# Minibinder mutants against ureidoglycolate lyase

The target is ureidoglycolate lyase from Alphaproteobacteria, possibly a single domain of it.

Target sequence: MSAPLHATPLTAEAFAPFGDVLEVPTEPGRRVYFDRALANLRPDAPPSLSLILAAPVMGRPVPLVEIERHVFSSQSFVPLAPCRWLVLVAPHGADGGPDLAAARAFLPGPGQGITLKADTWHAPLTVLDTPAPFAIFMWRDWTAADEEIRPMAPLLVAV

Starting binder, 64 residues: LGGIYRYLQRLKEFLAEYQQKLADDDGTDRELLQEIVQEYKDAVARIERKIVRARVAERKARGQ

Predicted complex (target, then binder):
């Protein structure tokens, strides 16, 4: 078994290569826009908003066994209730696949969501401890081009 | 559909590998190996459901 990757707090600076960190303003009435990472690279793909109650991953260190990307669309994950969850992202390697040796794991803080840039390698939504509700937004044309998913040997994440 | 079957085959190969590691384990890594096996089982189930849904959608599109 390889040594686990240690998750660190999610910050906009650390996450910047992969997308935006979504933050709820603390002042009532203030609105902040997080539009820069939103992208639809297929003009005919309609917007797709979905809701999921995600089942938790109970293993520790957290065993991640899949990695995926959405080549033509950004993807936003917005928690609808306080929860612990994990974001795993990886840069592209030389062959365009995920560079798992350079993978980063993040723990979102209270009220934080993310928007992944198009074509960002990431683990599927991973909630911890208890089921948690999420809104997920992207563009889909409902073909195989909506996602590329790969199995992997377990990538263990200490949280 | 062809790529998804290759993906499913690779998941099943990982599942079998870690089921064997669990069977061979002397108890040292038992809980961790059980959780890894569970994650591969869950992934297999998700992909199998995707395949069923895609086949249903194809039959509807062809009028069958």
């Amino acid at each position: 078994m390889s040594a686990p990757l240690h998750a660190t707090p999610l910050t906009a600076e650390a996450f910047a290569p992969f997308g935006d960190v979504l933050e709820v303003p603390t002042e009532p009435g203030r609105r902040v826009y997080f539009d820069r990472a939103l992208a639809n690279l297929r003009p005919d793909a309609p917007p797709s908003l979905s809701l999921i109650l995600a089942a938790p991953v109970m293993g520790r260190p957290v065993p991640l066994v899949e990695i995926e990307r959405h080549v033509f669309s950004s993807q936003s994950f917005v928690p609808l209730a306080p929860c612990r969850w994990l974001v795993l992202v990886a840069p592209h390697g030389a062959d365009g696949g995920p560079d798992l040796a350079a993978a980063r794991a993040f723990l979102p803080g209270p009220g934080q969501g993310i928007t992944l840039k198009a074509d960002t390698w990431h683990a599927p939504l991973t909630v911890l401890d208890t089921p948690a509700p999420f809104a997920i937004f992207m563009w889909r044309d409902w073909t195989a081009a909506d996602e590329e998913i790969r199995p992997m040997a377990p990538l263990l994440v200490a949280v | 559909l062809g790529g998804i079957y290759r993906y499913l085959q690779r998941l099943k190969e990982f599942l079998a590998e870690y089921q064997q590691k669990l069977a061979d384990d002397d108890g040292t890594d038992r809980e961790l190996l059980q959780e890894i096996v569970q994650e591969y089982k869950d992934a297999v189930a998700r992909i199998e459901r995707k395949i069923v849904r895609a086949r249903v959608a194809e039959r509807k599109a062809r009028g069958q």

The site is made mostly of strands and loops. Target I149, P151, M152, A153 and P154 form a nonpolar stretch, joined by P63 and V65, while E66 and E147 add negative charge. Helix 1 of the binder lies along the stretch from I149 to P154, and helix 2 covers the region around P63 and V65.

All structures here are computed, and every statement about binding is a prediction drawn from a modeled interface, not a measurement. Each mutant is made from the incumbent, the best design so far, and compared with it. Mutations are always in the binder.

## Y18I and K50M

This mutant ranks worse than the starting design. On helix 1, isoleucine keeps the contact that Y18 makes with target P154. On helix 2, methionine gives up the salt bridge from K50 to target E147 and finds no lasting partner. The lost charge pair is a plausible cause, though neither mutation is tested alone.

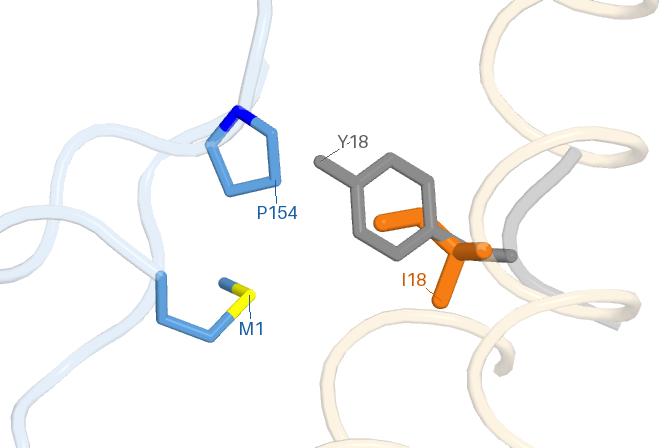
Y18I near target M1 and P154, with the old side chain gray, the new one orange and target residues blue. These views use one predicted model apiece and draw its polar contacts as dashes; the text follows the consensus of the predictions, so the two can differ.

## Y18N and L33P

The pair ranks far worse. In the incumbent, Y18 rests on target P154 and L33, in helix 2, on target M1. The mutant cannot be placed reliably, so its contacts are unknown. Proline probably disrupts the helix, and asparagine offers less nonpolar surface than tyrosine.

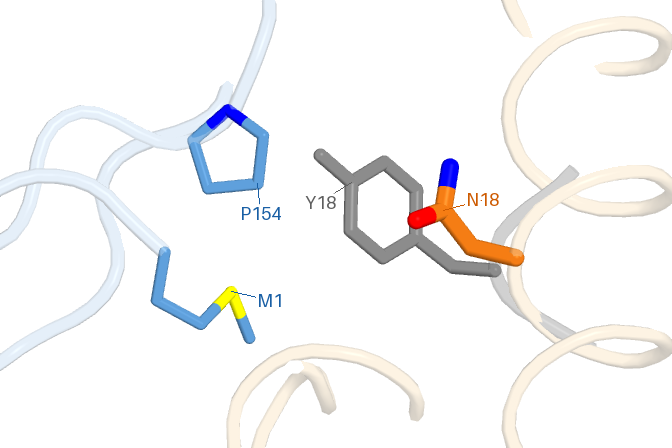
Y18N, overlaid on the incumbent's pose, with target M1 and P154.

## I36F

I36F is predicted to weaken binding greatly. I36 of helix 2 sits against target P63 and P154, and with phenylalanine there the model finds no convincing complex. The space by these prolines may be too tight for a rigid ring.

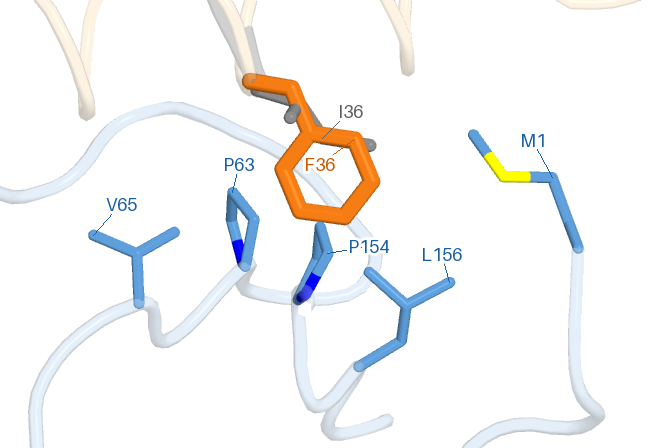
I36F, overlaid on the incumbent's pose, with target P63, V65, P154 and L156.

## I36M and E39Y

Together these rank far worse. Both alter how helix 2 meets target P63, and E39 also lies against target V57 and V65. No dependable binding mode emerges, so the contacts cannot show which mutation is responsible.

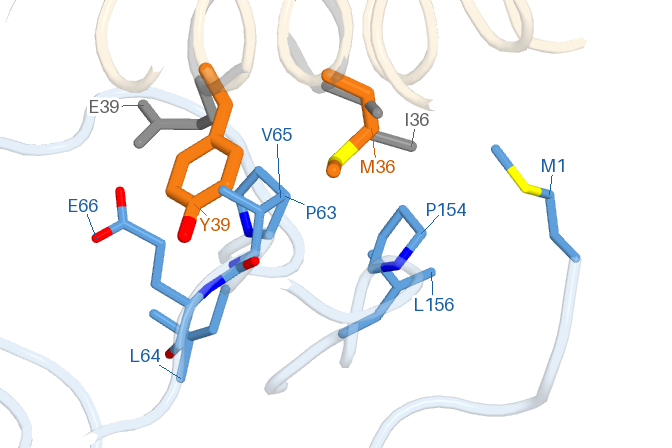
I36M and E39Y, overlaid on the incumbent's pose, with target P63, V65, E66 and P154.

## F14M

A large loss of binding is predicted for F14M. The F14 ring on helix 1 covers target P151, M152 and A153, whereas the mutant's placement is uncertain. Methionine is also nonpolar, which suggests that the broad, flat shape of the ring matters.

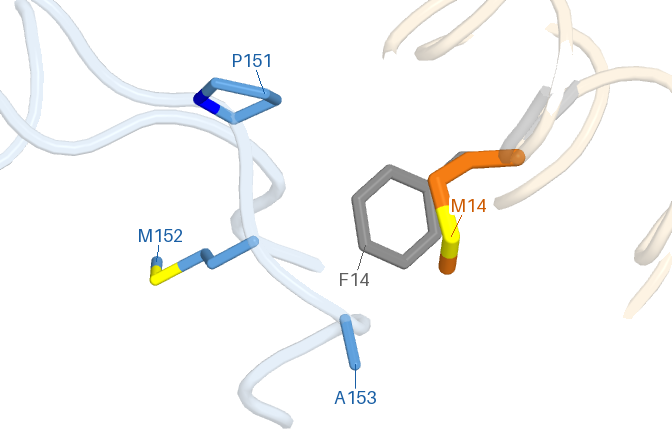
F14M, overlaid on the incumbent's pose, with target P151, M152 and A153.

## E35A

E35A ranks better and becomes the incumbent. Glutamate on helix 2 lies against target G59 without forming a salt bridge, while alanine only grazes target G59 and P63. The gain may come from removing an unpaired charge at the interface, or from alanine's preference for helices.

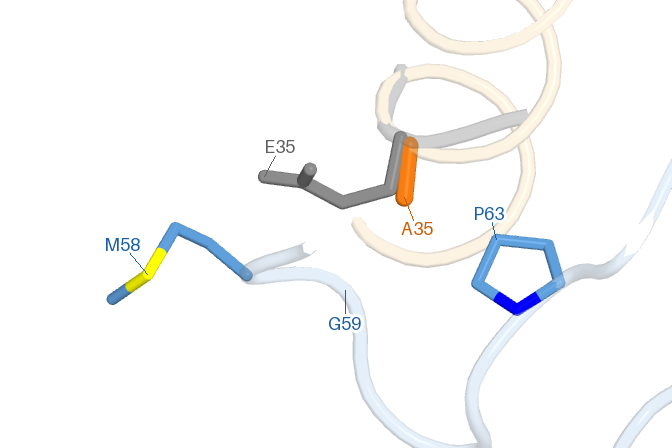
E35A beside target M58, G59 and P63.

## I4F and Y7N

These helix 1 mutations are predicted to strengthen binding, and both join E35A in the incumbent. I4 has no stable contact, but F4 reaches target A144, E147 and I149. N7 gives up the tyrosine's hydrogen bond to target E66 and bonds to the backbone of target I149 instead, staying against I149 and P151.

Elsewhere, binder K50 gains a salt bridge to target E68 and settles against E147 and I149, while binder L32 and A43 ease away from target P61 and E66, respectively. The new ring and backbone bond plausibly anchor this end of the helix, but their contributions cannot be separated.

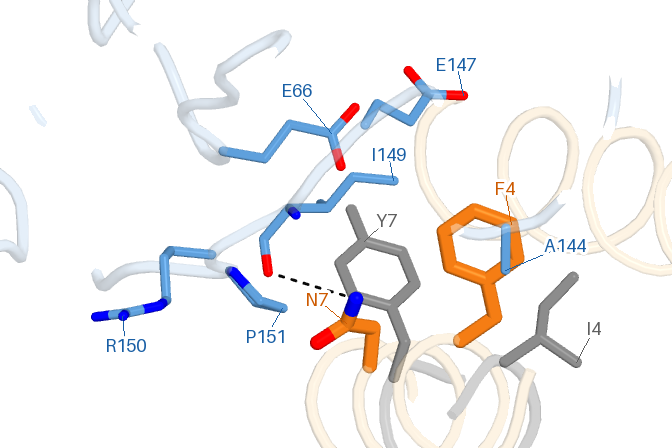
I4F and Y7N with target E66, A144, E147, I149 and P151.

## I36Y and R53V

This helix 2 mutant ranks far worse. Y36 keeps the isoleucine's contacts with target M1, P63 and P154 and adds L156, which binder L32 loses. V53 touches target W142, as arginine does. Crowding at position 36 would agree with I36F, although R53V may share the cost.

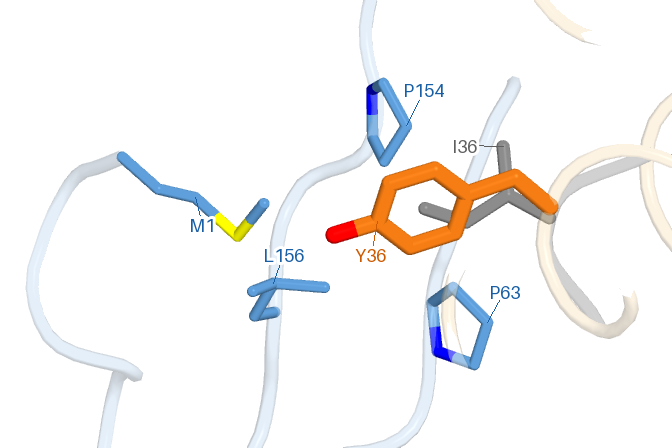
I36Y among target M1, P63, P154 and L156.

## L11W and Y40W

Predicted binding is much weaker with the two tryptophans. On helix 1, W11 extends the leucine's contact with target P151 to I149 and R150, and hydrogen-bonds to target E66. On helix 2, W40 loses the tyrosine's hydrogen bond to the target M152 backbone and its contact with P154. Binder N7 and F14 also lose contacts, so the large rings seem to displace their neighbors.

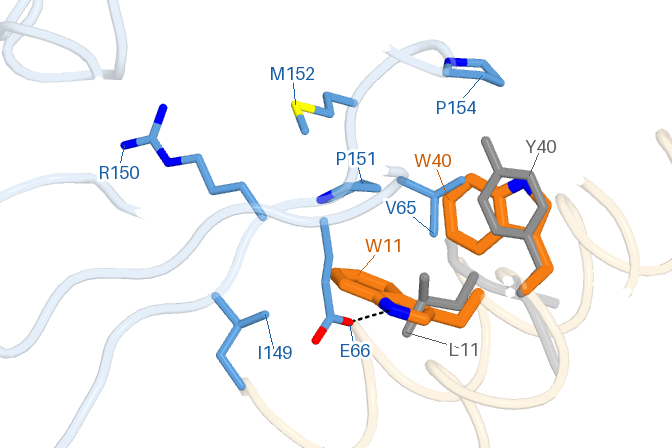
L11W and Y40W with target V65, E66, P151, M152 and P154.

## L11R and A35Y

The combination ranks far worse. R11 stays on target P151 and adds a salt bridge to E66 and a hydrogen bond to the I149 backbone. Y35 leans on target M58 and G59, where alanine makes little contact. However, binder F4 loses target A144, E147 and I149, a loss that may outweigh the new bonds.

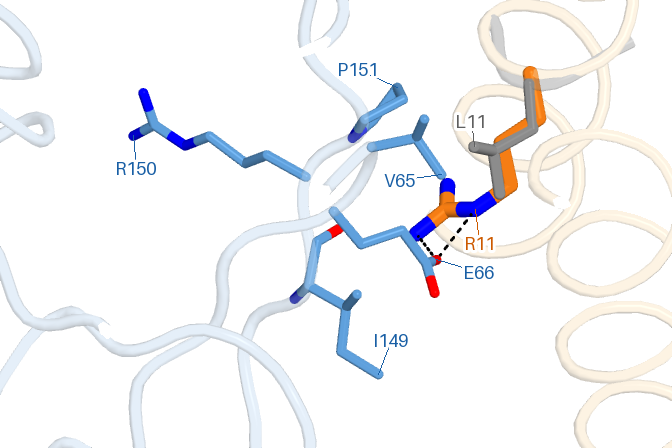
L11R with target E66, I149 and P151.

## A35T and R53I

The ranking is essentially unchanged, and the incumbent stays. T35 meets target G59 and P63 more fully than alanine, and I53 keeps the arginine's contact with target W142. Binder E39 loses target P63, and binder K50 loses target I149. These gains and losses may cancel.

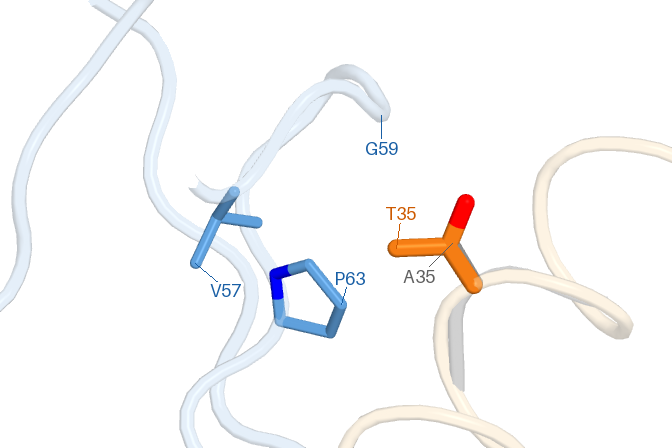
A35T near target V57, G59 and P63.

## F14D

F14D is predicted to weaken binding sharply. Aspartate holds none of the ring's contacts with target P151, M152 and A153. A short, charged side chain is costly to remove from water and seems poorly suited to this nonpolar patch.

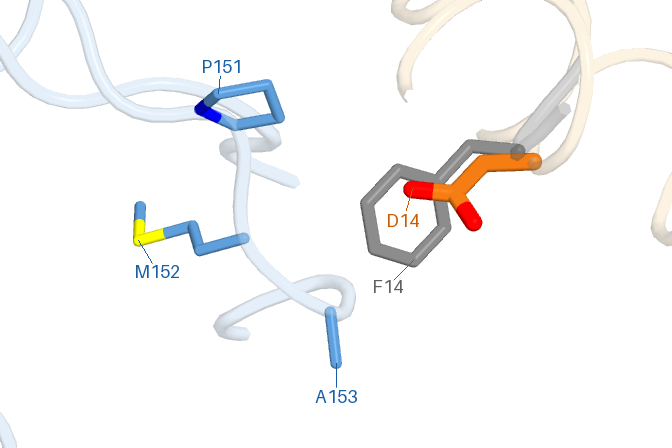
F14D with target P151, M152 and A153.

## A35Q and A43I

Enlarging these two helix 2 alanines gives a mutant that ranks far worse. Q35 merely brushes target M58 instead of G59 and P63. I43 presses on target P63 and V65, where A43 skims V65 and E66. Binder F4, I36 and E39 lose target I149, M1 and P63, respectively, suggesting that the added bulk shifts the binder.

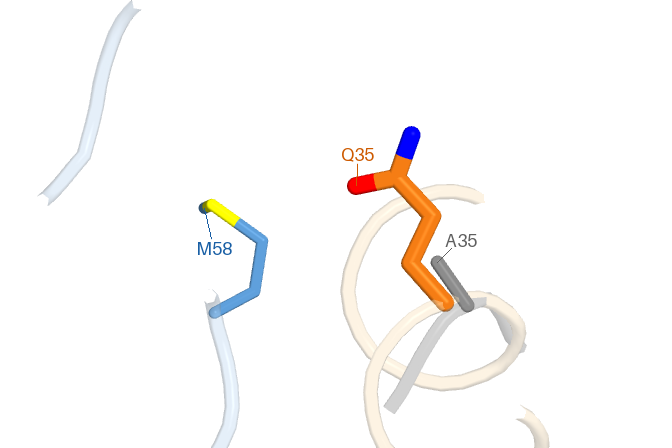
A35Q near target M58, with the old binder overlaid on the new pose.

## Y40E

Y40E ranks far worse. Y40 lies against target V65 and P154 and hydrogen-bonds to the M152 backbone, while the mutant has no trustworthy docked position. Glutamate probably fails to replace either the ring or its hydroxyl.

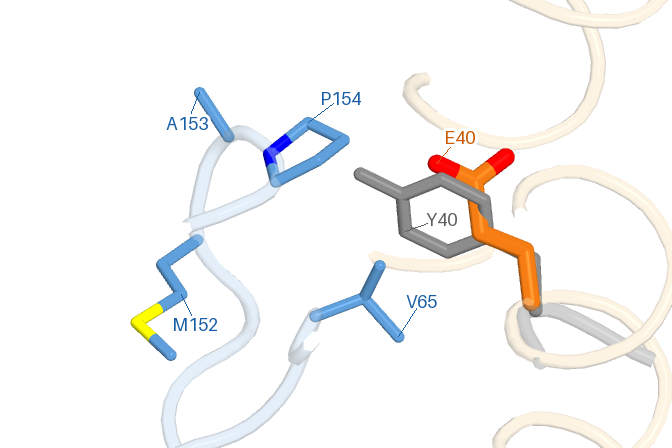
Y40E with target V65, M152, A153 and P154.

## Y40A

Alanine here is predicted to weaken binding greatly. It makes only faint contact with target V65, and the backbone hydrogen bond is gone. Binder F14 moves from target P151 and M152 toward V65 and P154, perhaps filling the vacancy, and binder N7 no longer rests against target I149.

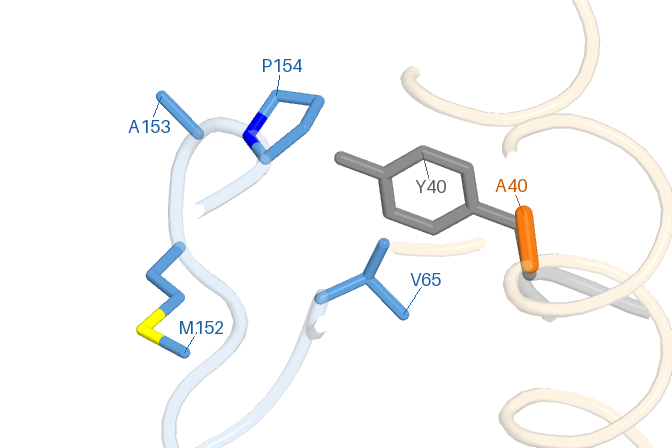
Y40A with target V65, M152, A153 and P154.

## Y40W

On its own, Y40W ranks worse. Tryptophan keeps the contacts with target V65 and P154 but lacks the bond to M152. Binder L1 and A54 pick up target A144 and T143, respectively, while binder N7 loses its packing against target I149. The milder penalty than for Y40E or Y40A suggests that a ring does part of tyrosine's job and that the hydroxyl adds to it.

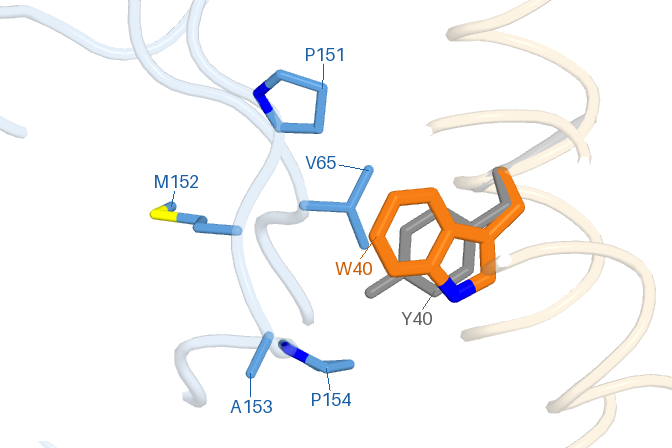
Y40W with target V65, P151, M152 and P154.

## The final design

The best design carries I4F, Y7N and E35A. It ranks far better than the start, and its interface is predicted with confidence.

Final sequence: LGGFYRNLQRLKEFLAEYQQKLADDDGTDRELLQAIVQEYKDAVARIERKIVRARVAERKARGQ

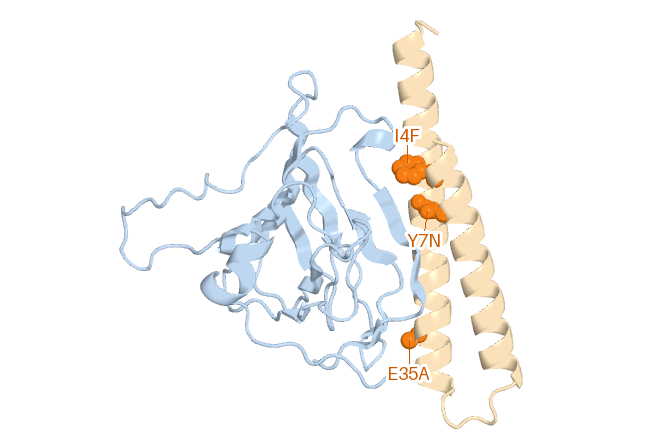
The final complex, with the target pale blue, the binder pale orange and the side chains changed by I4F, Y7N and E35A as orange spheres.

## What this target wants from a binder

The predictions favor closely fitted nonpolar side chains over the target's prolines. Binder position 14 prefers phenylalanine against target P151 through A153, and position 36 prefers isoleucine against target P63 and P154. Position 40 prefers tyrosine, which both covers target V65 and P154 and bonds to the M152 backbone.

Around this core, the predictions favor binder F4 together with N7 near target I149, and a small, uncharged residue at position 35. Binder R46 and K50 supply positive charge for target E66, E68 and E147, though neither is tested alone.

They disfavor removing the rings at binder positions 14 and 40, or adding one at 36. Proline in helix 2 and larger residues at 11 or 43 also look risky, with evidence only from paired mutations. In these models, extra contacts do not guarantee a better design, particularly when neighboring residues lose theirs.